Study questions on a designed binder for a SnoaL-like enzyme

The target is a putative SnoaL-like aldol condensation-catalyzing enzyme from bacteria.

Target sequence: MSTVSTGSTASDARLEANKRTVLAFYQAAINEKDHHAAAKLLGDTYIQHNPRIADGLEGFREFVETLRVDFPDLRCEVRRIFAEGDHVIAHVHGVRVPGGPVTAIVDIFRLEGGRIAEHWDVMQQVPDEARNRNGMF
Starting binder sequence: GISEREVEELFREVQRLIRRLGGGDVKAQPFVRSNGSVIFVFQKVPGSNETVERLRRFVERLYREFYRAFSSRFEVKFLDEDNQFYFRVRERQ

Predicted structure:
């Protein structure tokens, strides 16, 4: 006999908590550019895979400070978010300059003990021309 | 922050440099930011066959001239973010 597991209540609660932590991270780190608030959501170590950002907690601090200087109006809006195991995947609408180009972003986070420990991303600019009318979000 | 008159001066020079350097496939647009700085966004004109690499090389050439013109009066920076190209301009410290 085969049963479909819906997971435990504790497991579902952890997945939802991880999604909430990642959403809070976008708000603190990106939209508010408050590295102190954002650092509370990171673990003791933080492994960065974006080649334009330095590794670790110090690299994260530097990244947020760079945003305040170079892209003070950067806004991200999470369009879709998924959690599985220790990972969260987010599909993100990013605008570095209001009225300027839009960036489509997929971020992957690994959480450990309810805190963000590792980050990957891929990005592309939303092109001016498309072969369909559905947009990228 | 950067005044409206200064933005106009910067934008006129960017447009002049684009023309002088033969950048018919490149457009620039200025934006004033919440921290008082100005950023110029560079994009291909729609329908252009320009590759990202050729666009980068052109904007880098443009930046060298822009830097010569304005670096004594402003802090200027060239930014390449995921093949999106910008000149950021702010008051000198």
């Amino acid at each position: 006999m085969s049963t479909v597991s819906t997971g435990s209540t504790a497991s579902d609660a952890r997945l939802e908590a991880n999604k909430r932590t990642v959403l809070a991270f976008y708000q603190a780190a990106i939209n508010e550019k408050d590295h102190h608030a954002a650092a509370k959501l990171l673990g003791d170590t933080y492994i960065q895979h974006n080649p334009r950002i330095a590794d670790g907690l110090e690299g994260f601090r530097e990244f947020v400070e760079t945003l305040r200087v170079d892209f003070p109006d950067l806004r991200c809006e999470v369009r879709r978010i998924f959690a599985e195991g220790d990972h969260v995947i987010a599909h993100v609408h990013g605008v570095r300059v209001p009225g300027g180009p839009v960036t489509a972003i997929v971020d992957i986070f690994r959480l450990e003990g309810g805190r963000i420990a590792e980050h990957w991303d891929v990005m592309q600019q939303v092109p001016d021309e498309a072969r369909n009318r559905n947009g990228m979000f | 922050g950067i005044s409206e008159r200064e933005v106009e001066e910067l934008f006129r020079e960017v447009q002049r440099l684009i023309r002088r350097l033969g950048g018919g496939d490149v457009k620039a647009q200025p934006f004033v930011r919440s921290n008082g700085s100005v950023i110029f966004v560079f994009q291909k004109v729609p329908g252009s066959n320009e590759t990202v690499e050729r666009l980068r090389r052109f904007v880098e050439r443009l930046y060298r001239e822009f830097y010569r013109a304005f670096s004594s009066r402003f802090e200027v920076k060239f930014l390449d973010e995921d093949n999106q190209f910008y000149f950021r301009v702010r008051e000198r410290q």

The structures are computed, not measured, and so is every outcome: each is a judgement drawn from how a structure prediction model rated the interface.

1. The first step combines E81V + Y86F on neighboring strands of the binder. In the starting design, E81 (strand 3) packs against the target's F71 and R96, while Y86 (strand 4) lies against F71, R96 and V97. What happens when one loses its charge and the other its hydroxyl?

Result: Almost nothing; the pair is neither favored nor disfavored by the calculation, and the starting design remains the best design so far. V81 and F86 keep the same target neighbors as the residues they replace. Probably the packing surface matters more here than the polar groups removed.

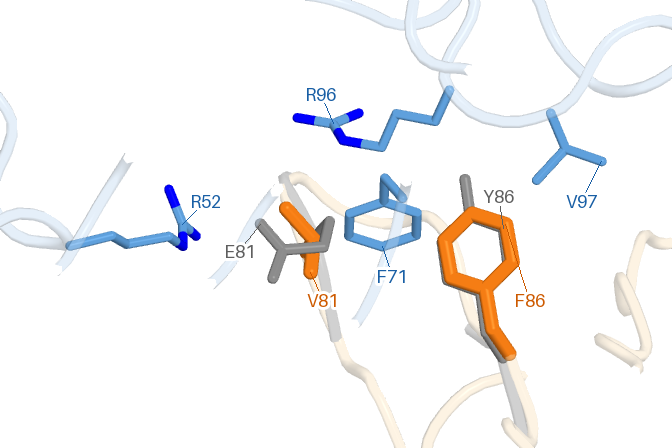
Close-up of E81V and Y86F, with the old side chains gray, the new ones orange and the target's R52, F71, R96 and V97 blue. In every panel, a dashed line is a polar contact in that particular model; the discussion ignores those that don't recur across predictions.

2. This step tries R33M + R88F. Binder residue R33 (strand 1) hydrogen-bonds to the backbone of the target's D70 and packs on P72; R88 (strand 4) forms a salt bridge with D70. Can two uncharged side chains replace two arginines beside an acidic residue?

Result: Yes, by this prediction. The pair is predicted to bind better, and M33 and F88 are carried forward. M33 now packs on the target's P72 and V97, and F88 on V69 and D70. A possible reason is that R33, R88 and the nearby K77 crowded too much positive charge around D70.

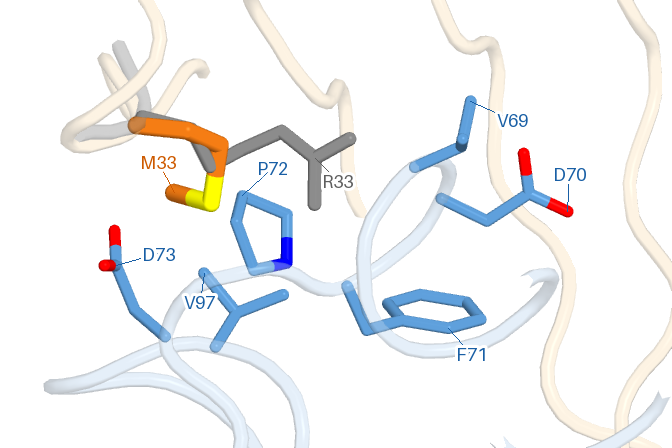
Close-up of R33M beside the target's V69, D70, F71, P72, D73 and V97.

3. Next comes D82R + Q84H. In the best design so far, D82, in a loop of the binder, forms a salt bridge with the target's R96 and packs on M123. Q84 (strand 4) rests on P101 and Q125 and hydrogen-bonds to Q125. How does the site respond to a reversed charge at 82 and a ring at 84?

Result: The pair is disfavored by the calculation and is not kept. R82 has no steady contact with the target, and H84 keeps its packing but not its hydrogen bond. The binder's E81 gains a salt bridge with R96, which doesn't rescue the design. Repulsion between R82 and the target's R96 is a likely factor.

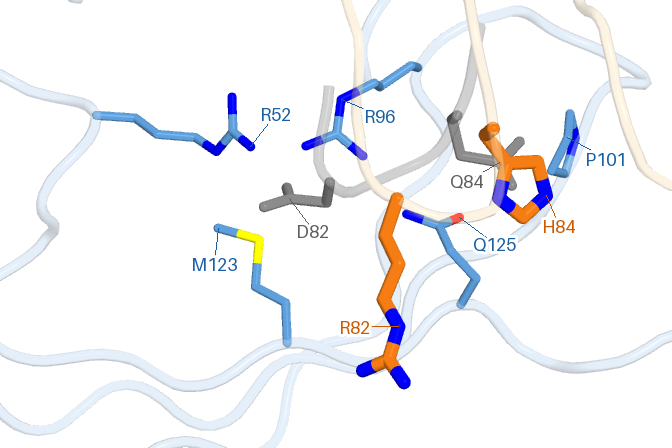
Close-up of D82R and Q84H near the target's R52, R96, P101, M123 and Q125.

4. This step makes F31S + S34E + N35L + R90L. F31 (strand 1) packs on the target's V97, G99 and G100. S34, in a loop, hydrogen-bonds to D73 through both backbone and side chain. N35, in the same loop, hydrogen-bonds to the backbone of V69 and packs on P72, while R90 (strand 4) only grazes V69. Does the binding edge survive such a broad change?

Result: It is predicted to bind far worse, and all four substitutions are dropped. The model can't place this variant reliably, so its new contacts can't be read. Losing the F31 ring and setting E34 near the acidic D73 could both hurt, but the step doesn't separate them.

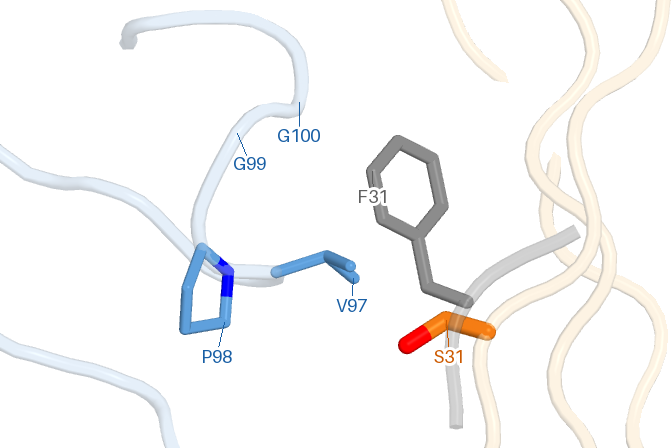
Close-up of F31S, with the variant laid onto the earlier design's pose, near the target's V97, P98, G99 and G100.

5. Here the substitutions are N35F + F88I. Binder residue N35 hydrogen-bonds to the backbone of the target's V69 and packs on P72; F88 packs on V69 and D70. Is a larger, greasier loop residue a fair trade for that hydrogen bond, with a smaller one on strand 4?

Result: The trade comes out about even, so the best design so far stands. F35 still packs on P72, and I88 shifts to D70 and F71. Added packing by the binder's M33, I39 and K77 may offset the lost hydrogen bond.

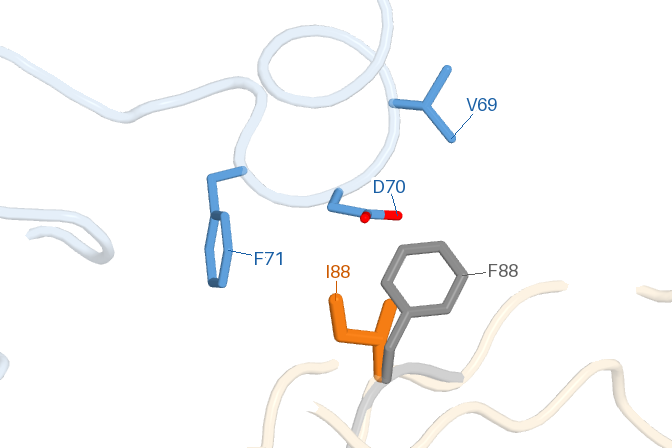
Close-up of F88I beside the target's V69, D70 and F71.

6. Now the step is I39F + Y86I. I39 (strand 2) packs on the target's V97, and Y86 (strand 4) on F71 and R96. The aromatic ring in effect moves from one strand to another. Does it matter which strand carries it?

Result: Apparently so: the swap is strongly disfavored by the calculation and not adopted. F39 packs on F71 and R96, but I86 keeps only R96. Elsewhere, M33 loses P72 and L79 loses D70, although E81 and R90 gain salt bridges with the target. Perhaps the flat ring at 86 suits F71 and R96 better than a branched side chain does.

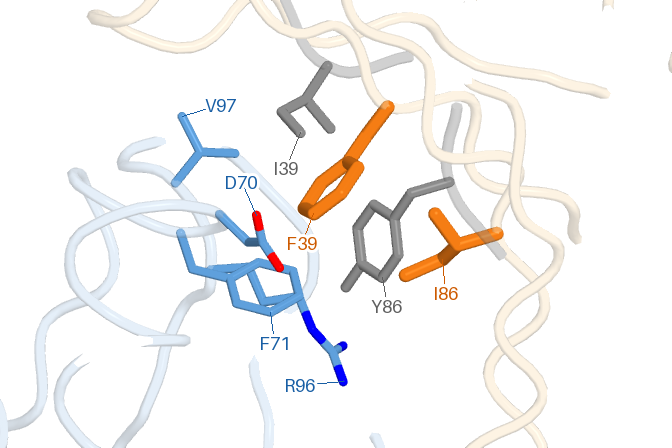
Close-up of I39F and Y86I near the target's D70, F71, R96 and V97.

7. This step pairs F31H + F88R. Binder residue F31 packs on the target's V97, G99 and G100, and F88 on V69 and D70. What if both phenylalanines become polar, one of them keeping a ring?

Result: The design is predicted to bind about equally well, and neither substitution is carried forward. H31 still packs on V97 and hydrogen-bonds to the backbone of P98, while R88 forms a salt bridge with D70. New polar contacts probably make up for the lost greasy ones.

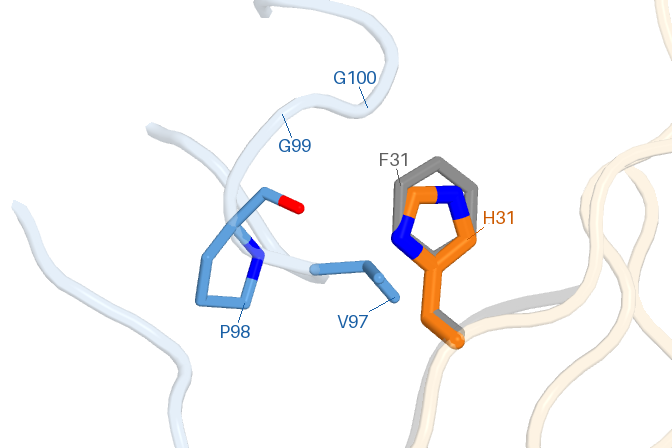
Close-up of F31H beside the target's V97, P98, G99 and G100.

8. The substitutions are V41R + R90Y. V41 (strand 2) packs on the target's P101, and R90 (strand 4) has only marginal contact with V69. Would longer reach at 41 and an aromatic at 90 add to the interface?

Result: Contacts are added, yet the variant is predicted to bind worse, and it is set aside. R41 packs on P101 and hydrogen-bonds to Q125; Y90 packs on V69 and hydrogen-bonds to D70. In exchange, I39 loses V97, F31 loses G99, and G47 loses a backbone hydrogen bond to E129. Placing a charge among greasy neighbors may cost more than the new bonds return.

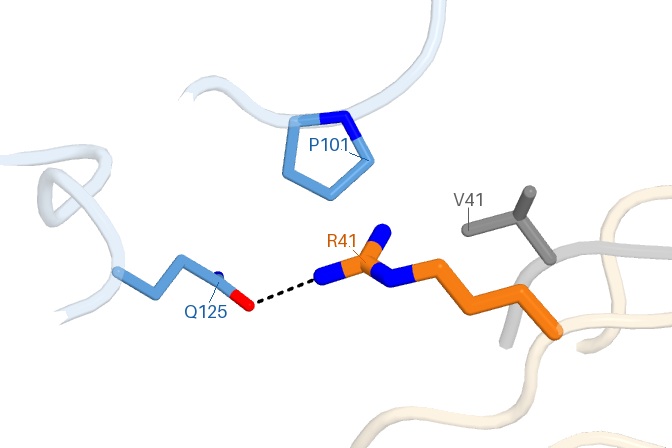
Close-up of V41R near the target's P101 and Q125.

9. This step brings E4R + M33Q + D82N + F88R. E4, on helix 1, has no steady contact with the target. M33 packs on the target's P72 and V97, D82 forms a salt bridge with R96 and packs on M123, and F88 packs on V69 and D70. Can polar residues return to the D70 side while a charge leaves the loop at 82?

Result: The combination is favored by the calculation, and R4, Q33, N82 and R88 all carry forward. Q33 hydrogen-bonds to the backbone of D70 and packs on P72, R88 forms a salt bridge with D70, and N82 keeps only M123. R4 touches nothing steadily. An uncharged Q33 beside R88 may serve D70 without crowding positive charge, though the gain can't be assigned to any one substitution.

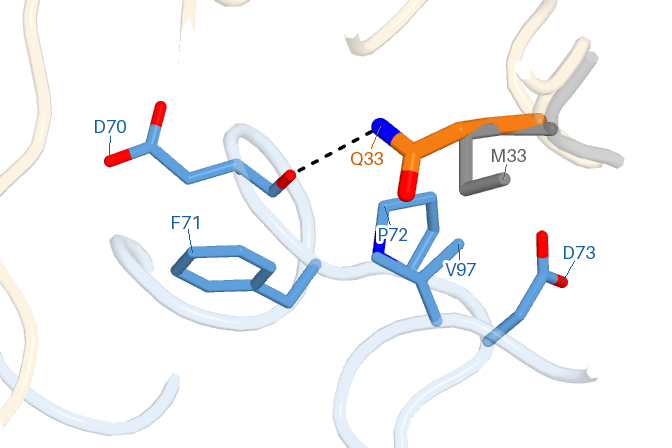
Close-up of M33Q near the target's D70, F71, P72, D73 and V97.

10. Four binder positions change: F31H + E81I + N82D + Y86F. F31 packs on the target's V97 and G99; E81 forms salt bridges with R52 and R96 and packs on F71 and R96; N82 packs on M123; Y86 packs on F71, R96 and V97. Is this much of the surface open to exchange?

Result: It seems to be, since the variant is predicted to bind about as well, though it doesn't replace the best design so far. H31 hydrogen-bonds to D73 and packs on V97 and P98. I81 and F86 keep the old packing, and D82 takes over the salt bridges to R52 and R96. That moved charge may be why losing E81 costs so little here.

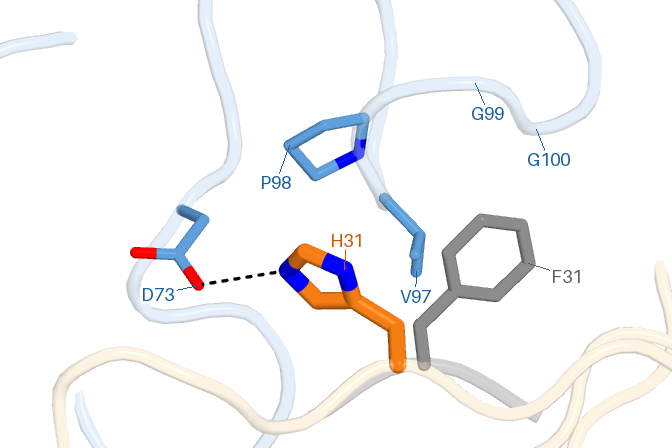
Close-up of F31H beside the target's D73, V97, P98, G99 and G100.

11. Strand 3 and its loop are altered by K77E + L79K + E81F + N82H. K77 forms a salt bridge with the target's D70, L79 packs on D70 and F71, E81 pairs with R52 and R96 while packing on F71 and R96, and N82 packs on M123. Does the strand tolerate a reshuffled pattern?

Result: No; it is predicted to bind far worse, and none of it is kept. E77 has no steady contact, K79 takes over the salt bridge with D70, F81 turns to F63, L67 and F71, and H82 moves to R52 and I53. An acidic E77 near the acidic D70 is unlikely to help, but the other changes may share the blame.

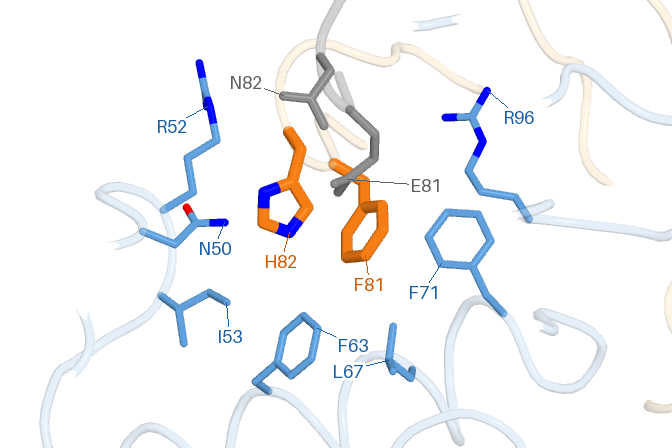
Close-up of E81F and N82H near the target's N50, R52, I53, F63, L67, F71 and R96.

12. The step is E81H + R88L. Binder residue E81 holds salt bridges with the target's R52 and R96 and packs on F71 and R96; R88 holds one with D70. How much is lost when both give up their charge pairs?

Result: Very little: the calculation ranks the two designs about level, and E81 and R88 stay. H81 still packs on F71 and R96, and L88 packs on D70. The retained packing probably compensates for the missing salt bridges.

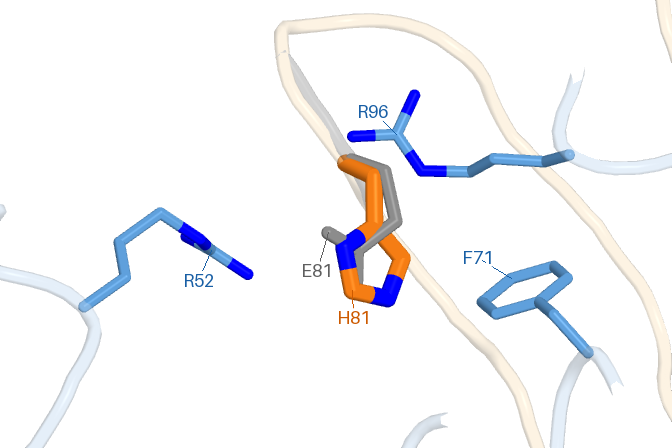
Close-up of E81H near the target's R52, F71 and R96.

13. Two conservative substitutions are joined: L79I + Y86F. L79 packs on the target's D70 and F71, and Y86 on F71, R96 and V97. Do a reshaped aliphatic and a missing hydroxyl register at all?

Result: Not noticeably; binding is predicted to be about the same, and the best design so far is unchanged. I79 and F86 keep their predecessors' target contacts. Similar size and greasiness likely explain the tolerance.

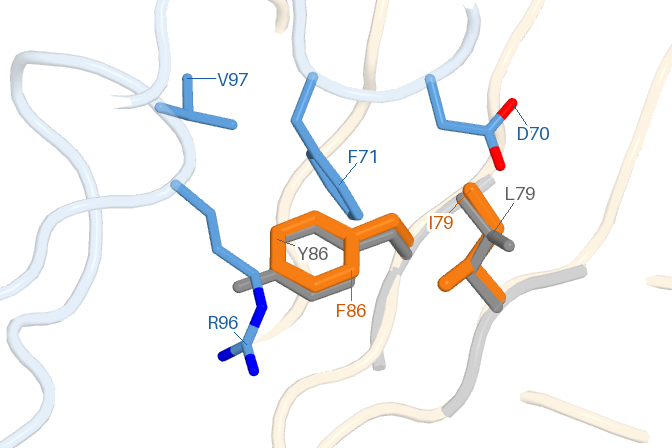
Close-up of L79I and Y86F beside the target's D70, F71, R96 and V97.

14. Here S34G + Y86T trims two side chains. S34 hydrogen-bonds to the target's D73 through both backbone and side chain, and Y86 packs on F71, R96 and V97. Can the interface spare them?

Result: The variant is strongly disfavored by the calculation and is rejected. G34 keeps only the backbone hydrogen bond to D73, and T86 scarcely reaches F71. Loss of the aromatic surface at 86 is a reasonable suspect, with the missing serine side chain a possible contributor.

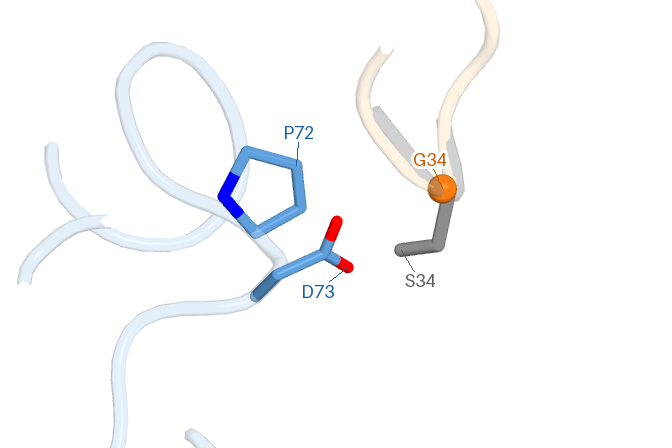
Close-up of S34G beside the target's P72 and D73.

15. This step applies Q33M + K77R + D80S + R90S. Q33 hydrogen-bonds to the backbone of the target's D70 and packs on P72. K77 forms a salt bridge with D70, D80 (strand 3) makes a backbone hydrogen bond to R52, and R90 only brushes V69. Will the older M33 work in this new setting?

Result: This set is predicted to bind worse, so Q33, K77, D80 and R90 remain. M33 packs on P72 and V97, R77 has no steady contact, and S80 keeps its backbone bond. Weaker polar contact with D70 fits the decline, but the step can't single out a cause.

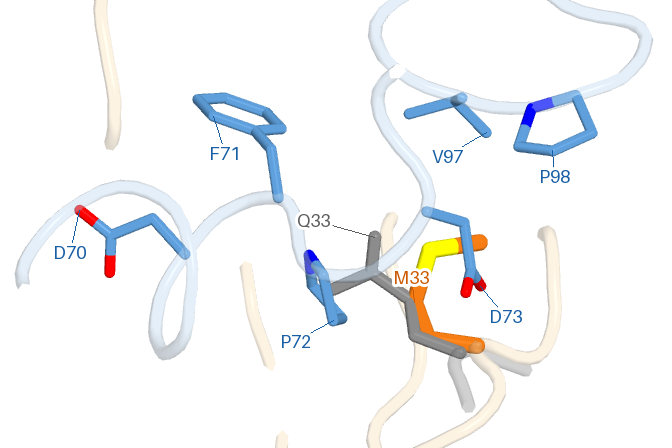
Close-up of Q33M near the target's D70, F71, P72, D73, V97 and P98.

16. The substitutions are S34N + S37N + R88Y + R90Y. S34 hydrogen-bonds to the target's D73 through backbone and side chain, R88 forms a salt bridge with D70, and S37 (strand 2) and R90 each have only slight contact with V69. Can larger polar residues strengthen this edge?

Result: They are predicted to make binding far worse, and the step is discarded. N34 keeps the bonds to D73 and adds packing, while Y88 hydrogen-bonds to the backbone of V69 and D70. N37 and Y90 have no steady contact, and neighboring N35 loses its contacts with R68, V69 and P72. The added bulk may have disturbed N35, though which residue is responsible is unclear.

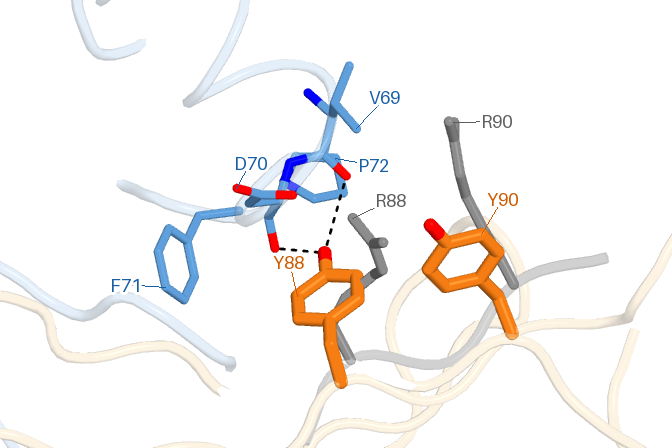
Close-up of R88Y and R90Y near the target's V69, D70, F71 and P72.

17. This step is K77R + L79V + Q84G + R90T. K77 forms a salt bridge with the target's D70, L79 packs on D70 and F71, Q84 packs on P101 and Q125 and hydrogen-bonds to Q125, and R90 barely meets V69. Are smaller side chains enough at 79 and 84?

Result: The set is disfavored by the calculation and not taken up. R77 keeps the salt bridge, V79 retains F71 only, G84 hardly meets Q125, and T90 has no steady contact. Glycine has no side chain to replace what Q84 offered, a likely but unisolated part of the loss.

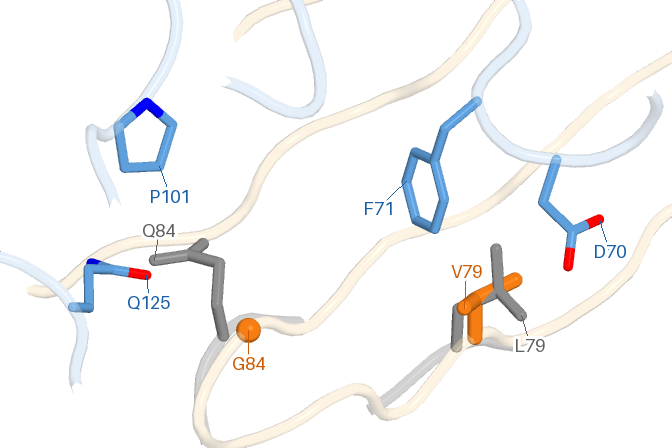
Close-up of L79V and Q84G near the target's D70, F71, P101 and Q125.

18. Now F31H + E81V are tested together. F31 packs on the target's V97 and G99, and E81 forms salt bridges with R52 and R96 while packing on F71 and R96. Can a histidine and a valine stand in?

Result: They can, with no clear gain or loss predicted, and F31 and E81 are retained. H31 hydrogen-bonds to D73 and packs on V97 and P98, while V81 still packs on F71 and R96. Histidine's ring and polarity plausibly suit this mixed surface.

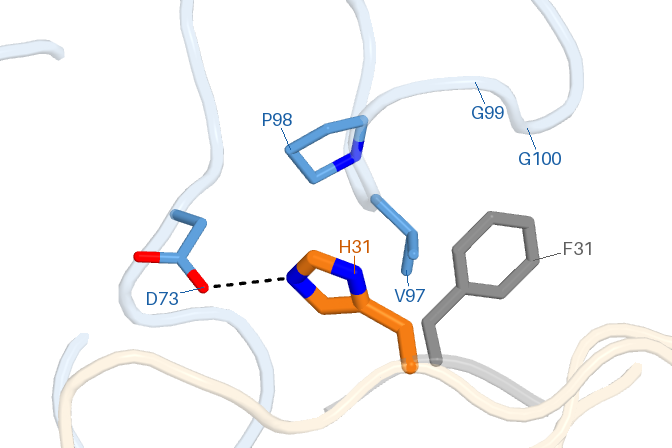
Close-up of F31H near the target's D73, V97, P98, G99 and G100.

19. This step makes Q33R + E50I + L79I + N82D. Q33 hydrogen-bonds to the backbone of the target's D70 and packs on P72, L79 packs on D70 and F71, and N82 packs on M123. E50, in a loop, has no steady contact. Does restoring R33 and D82 help now?

Result: The variant is predicted to bind far worse, and no substitution is kept. R33 and I79 preserve the old contacts, I50 still has none, and D82 adds a salt bridge with R96. The contacts alone don't explain so large a drop; renewed crowding of positive charge near D70 is one possibility.

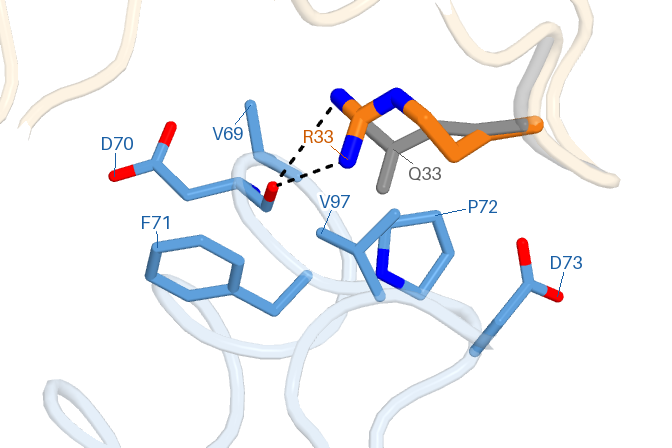
Close-up of Q33R near the target's V69, D70, F71, P72, D73 and V97.

The overall best is therefore the design from step 9. It differs from the start by E4R + R33Q + D82N, with R88 back to its original identity, and is predicted to bind far better than the start.

Final binder sequence: GISRREVEELFREVQRLIRRLGGGDVKAQPFVQSNGSVIFVFQKVPGSNETVERLRRFVERLYREFYRAFSSRFEVKFLDENNQFYFRVRERQ

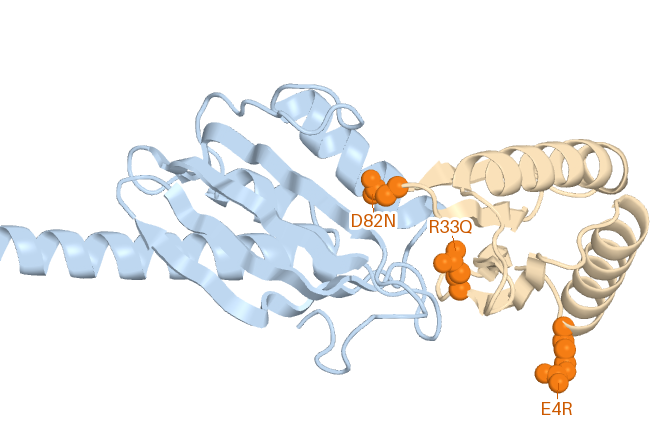
The whole final complex, with the target pale blue, the binder pale orange and the side chains that differ from the start shown as orange spheres.

What does this target want from a binder? The predictions favor a broad ring at 86, where tyrosine and phenylalanine both serve against the target's F71, R96 and V97; isoleucine and threonine appear only in failing pairs. At 31, phenylalanine and histidine are interchangeable, and serine appears only in a failing group. Position 81 needs packing more than charge: glutamate, valine, isoleucine and histidine all hold up.

Around the target's D70, the favored arrangement is K77 and R88 with an uncharged Q33, although 88 also accepts some greasy residues. At 79, leucine or isoleucine looks suitable. S34 is best left alone, since every set that changes it fares far worse, though never by itself. N35 is less strict, as phenylalanine was tolerated there alongside another change.

The predictions advise against arginine at 82, facing the target's R96, arginine at 41, and glycine at 84. These warnings come from combined substitutions, so they are leads to test singly rather than settled rules.